The target was a STAS/SEC14 domain-containing protein from Hymenobacter.

Target sequence: MLTSTVATVFTNAVGTIEAHPQGYAIVRYHPGMVEIPALQELLMHLGQLLLQRGWRKVLVDSRELTVFRQEVKDWTRANWIAPVIPRPHELVLATLLPNNVFGRLAMAELQLSAASGNLNLNFDDEAAAHAYLGS

Starting nanobody, numbered sequentially rather than by an antibody scheme: DVQLVESGGGLVQAGGSLGLSCAASGTIFRIVYMGWYRQAPGKQREMVATSFATGFTFYADSAKGRFTISRDNAKNTVYLQMNSLKPEDTAVYYCNYVERDGRGRALYYWGQGTQVTVSS

Structure prediction before any mutation:
Amino acid sequence: MLTSTVATVFTNAVGTIEAHPQGYAIVRYHPGMVEIPALQELLMHLGQLLLQRGWRKVLVDSRELTVFRQEVKDWTRANWIAPVIPRPHELVLATLLPNNVFGRLAMAELQLSAASGNLNLNFDDEAAAHAYLGS
Amino acid sequence: DVQLVESGGGLVQAGGSLGLSCAASGTIFRIVYMGWYRQAPGKQREMVATSFATGFTFYADSAKGRFTISRDNAKNTVYLQMNSLKPEDTAVYYCNYVERDGRGRALYYWGQGTQVTVSS
Repeated sequence: MLTSTVATVFTNAVGTIEAHPQGYAIVRYHPGMVEIPALQELLMHLGQLLLQRGWRKVLVDSRELTVFRQEVKDWTRANWIAPVIPRPHELVLATLLPNNVFGRLAMAELQLSAASGNLNLNFDDEAAAHAYLGS
Repeated sequence: DVQLVESGGGLVQAGGSLGLSCAASGTIFRIVYMGWYRQAPGKQREMVATSFATGFTFYADSAKGRFTISRDNAKNTVYLQMNSLKPEDTAVYYCNYVERDGRGRALYYWGQGTQVTVSS
């Protein structure tokens, strides 16, 4: 069967949550300043989608991320990575790394914080990330 | 430890209202959020509403405009006011409570559940 449609579940200034028909979520981050209240809302919707569907797989499209302020990184570590926001404890993440070098450094810092409970693989090619999560 | 006790479930006609409460007892370190989940037969448990200690409140789309979460911090009690109830709201409702221990780790507590049945 050829066609399947990715469905938008939620969008705000920070990003877009999509549901992929092969049973994984997609988070597409937008360019611009990341404000914590909007990031929290985005991640609440992501966590809800994963819990509601019984999914554990996420494509993290961070190619458009620019600079994470330290306050945002610290918040993400304390609230998403060591999870307070409701989500599955064990995630399988396929990450499209930021195009911006400072974004890549920030992502690497957060990935190091996300020890033990999650499997995270980085990809340069979106088709490869989809193939990995679809398998 | 912490024990959660839900109350307020029952049978109500469609269009009616019902109020749930959940009290936390025991030694409590630091509450991060309290919330409500529900599970209908044959379905996955889903989040209905959460109230963070910071004041941030989240509602599932199915609850927005009809349900209101509130809390009494002095009593460590969370409430869910459910209005305009539909048969689709029939489920076991669970309260959920998250605290952060002295090392900063999240600790999760669940109640035993209370049945809500909405008849048409």

All structures and binding outcomes here were computed, and none was measured.

The first mutant combined F52M in CDR2 with Y108V in CDR3, and with both applied, predicted binding went down. In the starting binder, F52 lay against target M44 and Y108 hydrogen-bonded to the backbone of target P83. The mutant could not be placed reliably on the target, and the cost could not be assigned to either change alone. The starting design remained the reference, the best design so far.

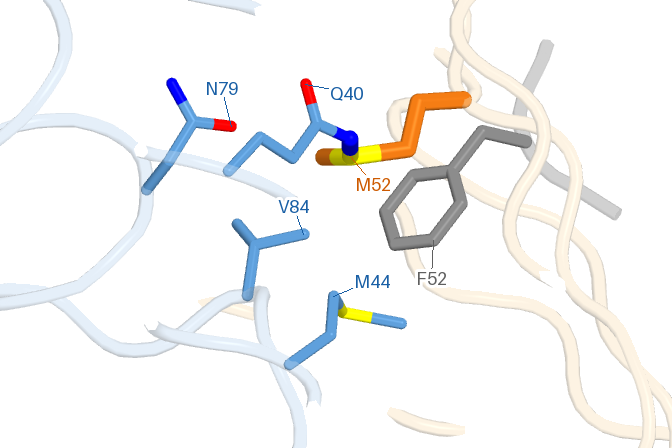
F52M near target Q40, M44, N79 and V84, with the old side chain in gray, the new one in orange and target residues in blue. Each close-up shows one of several predicted models, with close polar atoms joined by dashes; the discussion ignores those that don't recur across predictions.

Relative to the reference, R100Y was predicted to bind worse. R100, in the binder's CDR3, had made a hydrogen bond to the backbone of target A78, whereas the tyrosine mutant had no dependable binding geometry. Arginine's long, flexible side chain may have reached a backbone carbonyl that a stiff ring could not. R100 was kept.

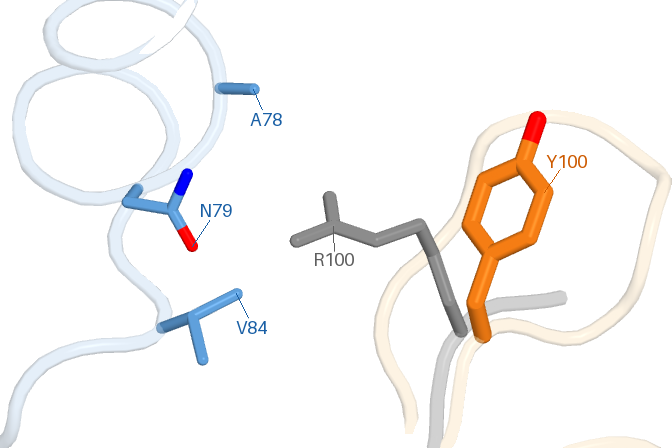
R100Y laid onto the earlier design's pose, with target A78, N79 and V84.

Next came F56W in CDR2, which worsened computed binding. The binder's F56 had rested against Q40 and E41 on a target helix, and with tryptophan the docking became uncertain. The side chain was still aromatic, so the larger double ring may simply have fitted this surface poorly. The change was dropped.

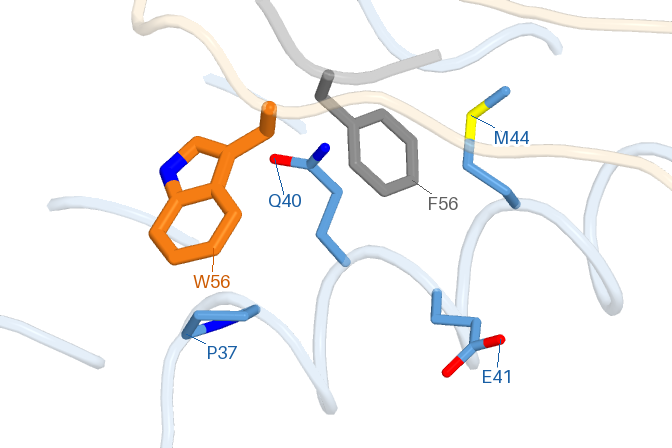
F56W beside target P37, Q40, E41 and M44.

The model said that F58T, also in CDR2, weakened the interface with the target. F58 had covered target M44 and H45, and no convincing complex emerged once it was replaced. A short, polar threonine probably could not cover that part of the helix as a phenyl ring did. The reference was unchanged.

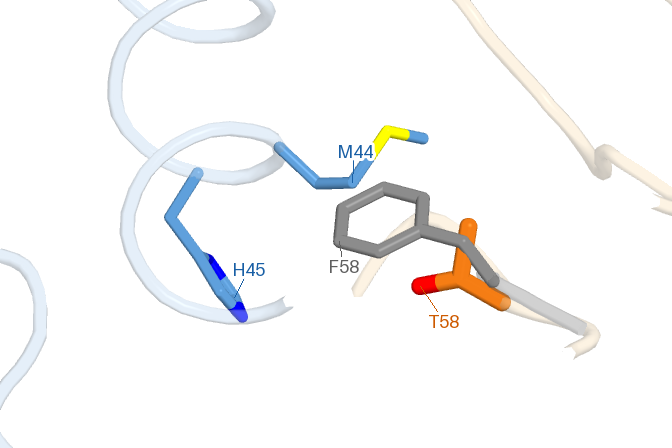
F58T superimposed on the earlier design's pose, with target M44 and H45.

The binder was altered by A106P in CDR3, and its predicted grip on the target tightened greatly. A106 had only grazed target P83 and V84, and P106 was in similarly light contact with target A82 and V84, so the contacts did not explain the gain. Proline restricts the backbone and may have held CDR3 in a shape suited to the target loop. This mutant became the reference.

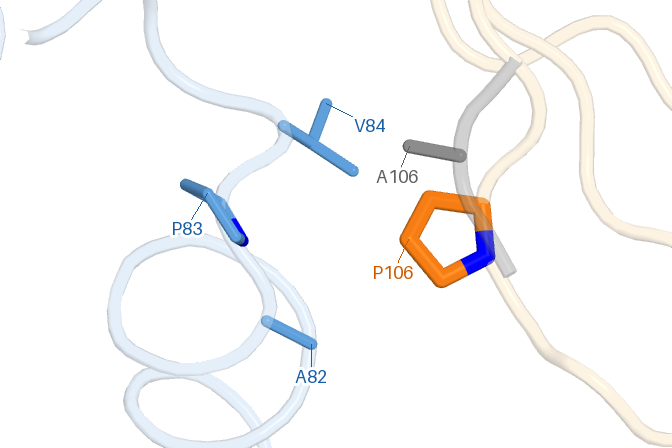
A106P next to target A82, P83 and V84.

When F56Y and F58Y were applied together, predicted binding fell sharply. In the reference, the binder's F56 lay against target Q40, E41 and M44, and its F58 against target M44 and H45. The mutant had no trustworthy placement. Each change added only a hydroxyl, which could have crowded the helix or been buried without a partner, though the effects of the two were not separated. Both phenylalanines stayed.

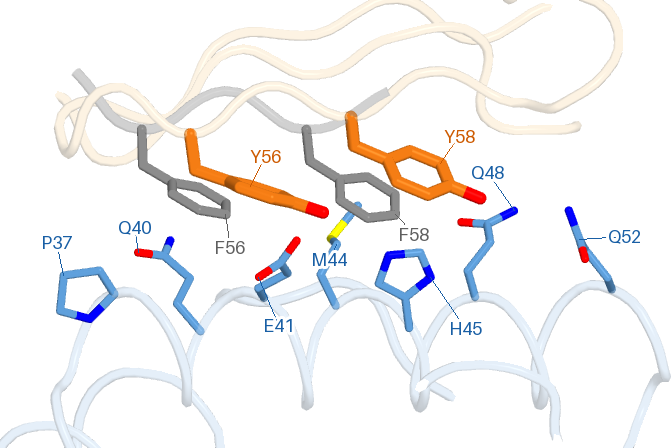
F56Y and F58Y with target residues including Q40, E41, M44, H45 and Q48.

Compared with the reference, Y33R in CDR1 was expected to bind better. Y33 had leaned on target V84 and P86, while R33 kept the P86 contact and hydrogen-bonded to the V84 backbone. Elsewhere, binder F52 gained contacts with target V84 and I85, binder M47 lost target M44, and binder V98 lost target V84. Removing the broad ring may have let the target loop settle against F52, so the new hydrogen bond was not necessarily the cause. Y33R was carried forward alongside A106P.

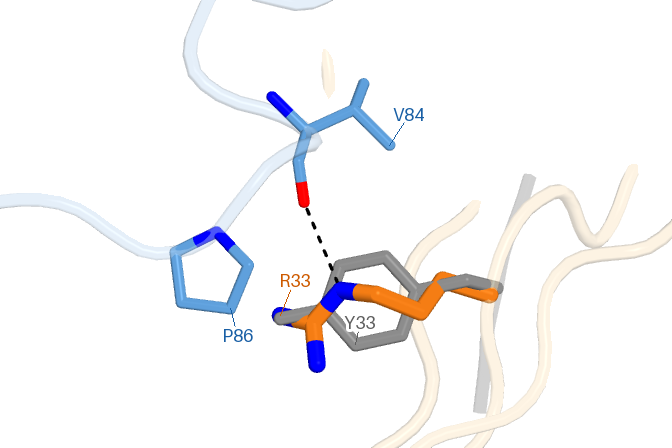
Y33R beside target V84 and P86.

The following mutant carried R105K, which left modelled binding about where it was. Neither arginine nor lysine at this CDR3 position made a lasting contact with the target. The swap also preserved the positive charge, so there was probably little for it to disturb. It was not adopted.

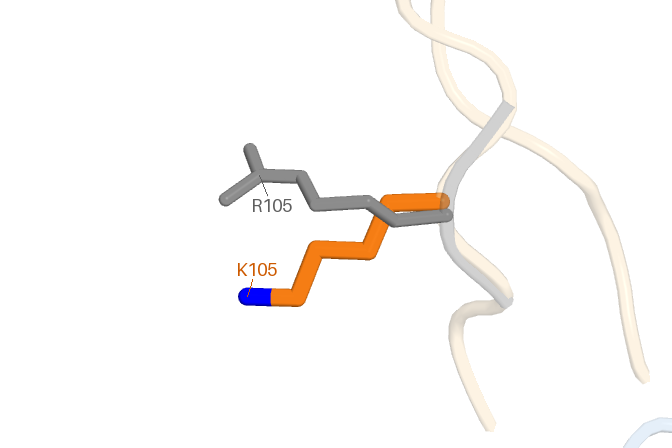
R105K, with no target residue near enough to be drawn.

According to the model, F58I weakened the interface severely. The binder's F58 had spanned target M44, H45 and Q48, and the isoleucine mutant found no well-defined position on the target. Because isoleucine is also hydrophobic, the result suggested that this site needed the reach and flat face of the ring as well as its nonpolar character. F58 was retained.

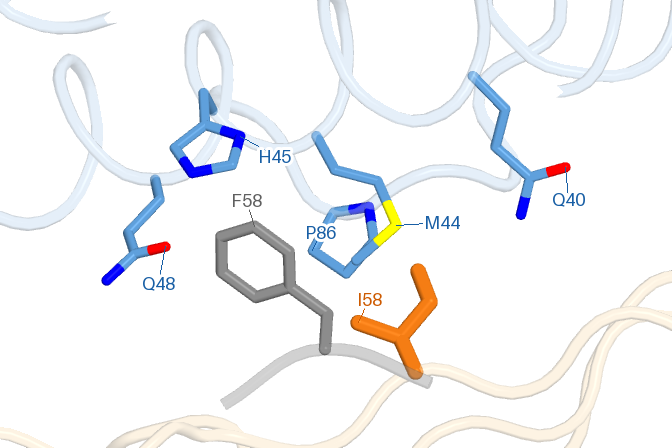
F58I among target Q40, M44, H45, Q48 and P86.

The binder was given T57I, and its computed grip stayed much as it was. Although this CDR2 position lay between F56 and F58, neither threonine nor isoleucine engaged the target consistently. Side chains alternate direction along an extended strand, so this one probably faced away from the interface. The reference kept T57.

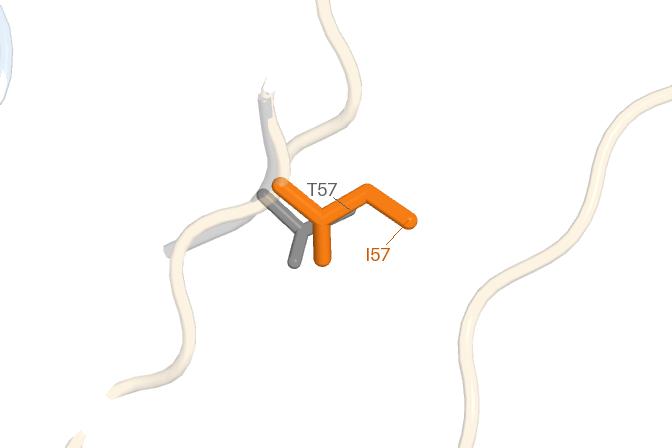
T57I, with no target residue within drawing range.

With F56M applied to the binder, predicted binding dropped steeply. Methionine still lay against target Q40 and E41, but it lacked the contact that phenylalanine had made with target M44. A flexible chain apparently could not stand in for a rigid ring bridging all three residues. Together with the tryptophan result, this pointed to a close fit for phenylalanine, which was kept.

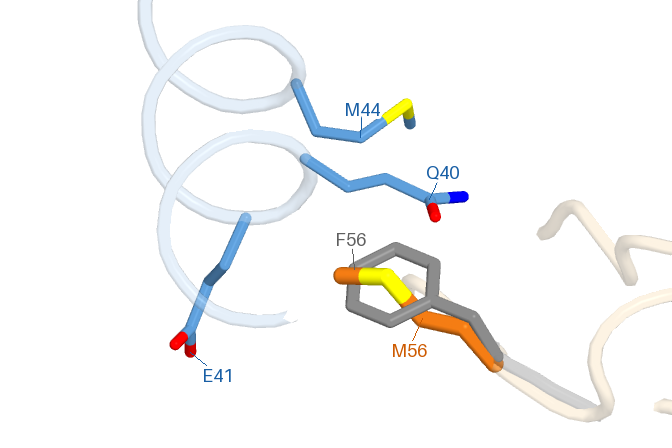
F56M against target Q40, E41 and M44.

Relative to the reference, R33S was predicted to bind about the same. Serine only brushed target V84, giving up arginine's backbone hydrogen bond and its contact with target P86. Binder F52 also lost target I85, but in the binder's framework Y37 picked up target P86, and Q44 picked up target Q52 and G54. Either these contacts compensated, or the earlier gain had come mainly from removing tyrosine. R33 stayed in the reference.

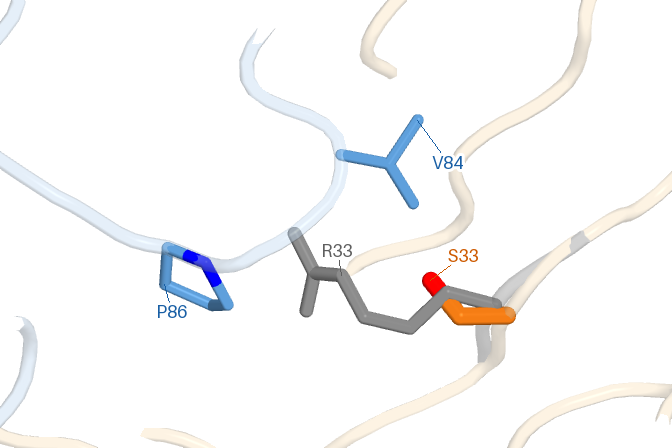
R33S beside target V84 and P86.

Next was the pair T54N in CDR2 and Y108E in CDR3, which improved computed binding. T54 had scarcely reached target Q40, whereas N54 formed a hydrogen bond with it, a pairing well suited to an amide side chain. E108 gave up the tyrosine's bond to the backbone of target P83 and made no stable contact of its own, while binder P106 settled against P83. The new bond and the closer loop packing were both plausible contributors, but neither change was tested alone. Both entered the reference.

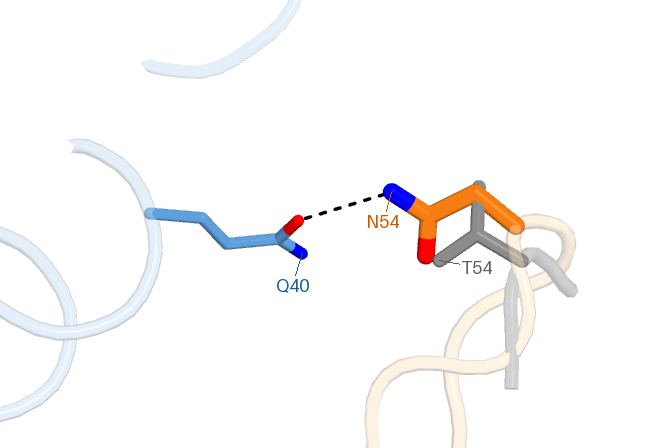
T54N next to target Q40.

The model indicated that V32F in CDR1, together with T50R in CDR2, greatly weakened the interface. V32 had sat against target V84, and T50 had lightly touched target M44. With both enlarged, no reliable bound arrangement was found. Crowding at either site, or a charge placed beside the nonpolar methionine, could have been responsible. Neither change was kept.

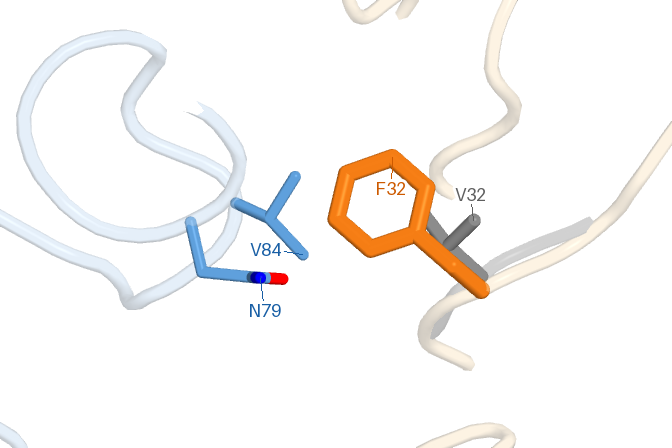
V32F laid onto the earlier design's pose, with target N79 and V84.

The binder was altered by F29Y in CDR1, and its predicted hold on the target was essentially unchanged. Neither ring was in regular contact with the target, so the added hydroxyl presumably had nothing to gain or disrupt at the interface. The change was set aside.

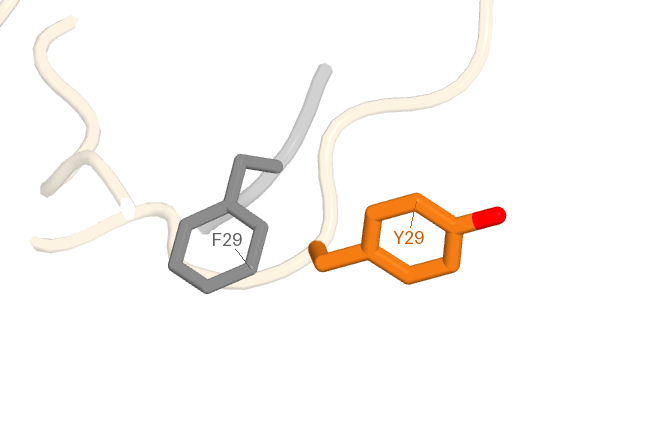
F29Y, with no target residue close enough to appear.

When V32A was applied, modelled binding stayed roughly flat. Alanine at this CDR1 position still rested against target V84, as valine had. A single methyl group seemed enough to maintain that small hydrophobic contact, but it offered no clear advantage, and V32 remained.

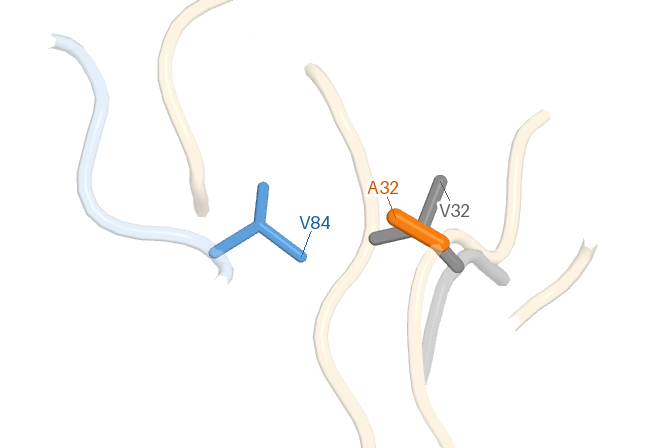
V32A beside target V84.

Against the reference, the mutant carrying F52I and F58N was expected to bind far worse. Binder F52 had bridged M44 on the target helix and V84 and I85 on the target loop, while binder F58 had covered target M44, H45 and Q48. Without the two rings, the binding mode became uncertain, probably because much of the hydrophobic packing was gone. Other replacements of F58 had been costly on their own, so the share due to F52I was unknown. Both changes were discarded.

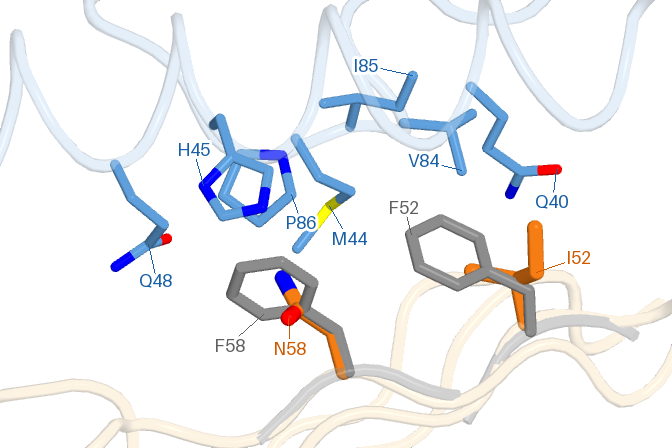
F52I and F58N overlaid on the earlier design's pose, with target residues including M44, H45, Q48, V84 and I85.

Then came D101G in CDR3, which left predicted binding largely alone. Neither aspartate nor glycine held a contact with the target. The binder's framework residue M47 gained contacts with target M44 and P86, but these brought no evident benefit, and the change was not carried forward.

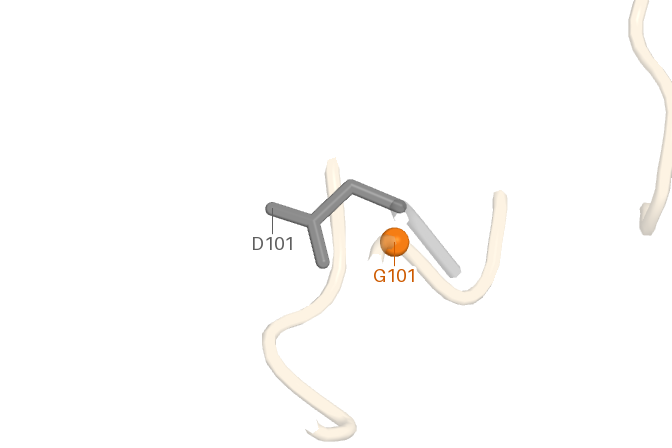
D101G, with no target residue near enough to be shown.

The best design overall carried Y33R, T54N, A106P and Y108E. It was predicted to bind far better than the starting nanobody, and its interface was modelled with confidence.

Final sequence: DVQLVESGGGLVQAGGSLGLSCAASGTIFRIVRMGWYRQAPGKQREMVATSFANGFTFYADSAKGRFTISRDNAKNTVYLQMNSLKPEDTAVYYCNYVERDGRGRPLEYWGQGTQVTVSS

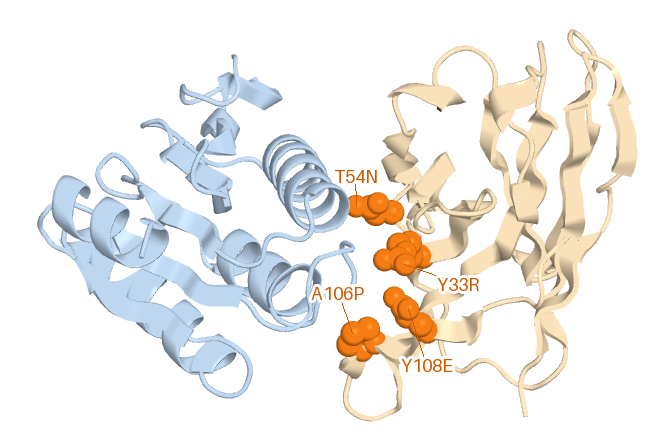
The whole final complex, with the target in pale blue, the binder in pale orange and the side chains that differ from the start as orange spheres.

The predictions favored a binder that surrounded target M44 with three CDR2 phenylalanines. F56 also covered target Q40 and E41, F58 covered target H45 and Q48, and F52 reached across to target V84 and I85. The evidence was strongest for F56 and F58, since F52 was only ever changed in combination. Around this core, the favored design used R100 to hydrogen-bond to target N79 and the A78 backbone, N54 to hydrogen-bond to target Q40, and M47 to lie against target Q48. The benefit of N54 was seen only together with E108.

Along the target loop from A82 to P86, the predictions favored proline at binder position 106 and arginine or serine over tyrosine at 33, and they accepted either valine or alanine at 32. The changes tried at binder positions 29, 57, 101 and 105, which lacked lasting target contacts, made little difference. For predicted binding, the things to avoid were tyrosine in place of R100, bulky residues at 32 and 50 together, and above all the replacement of F56 or F58, where every alternative tried, whether larger, aliphatic or more polar, came with a loss.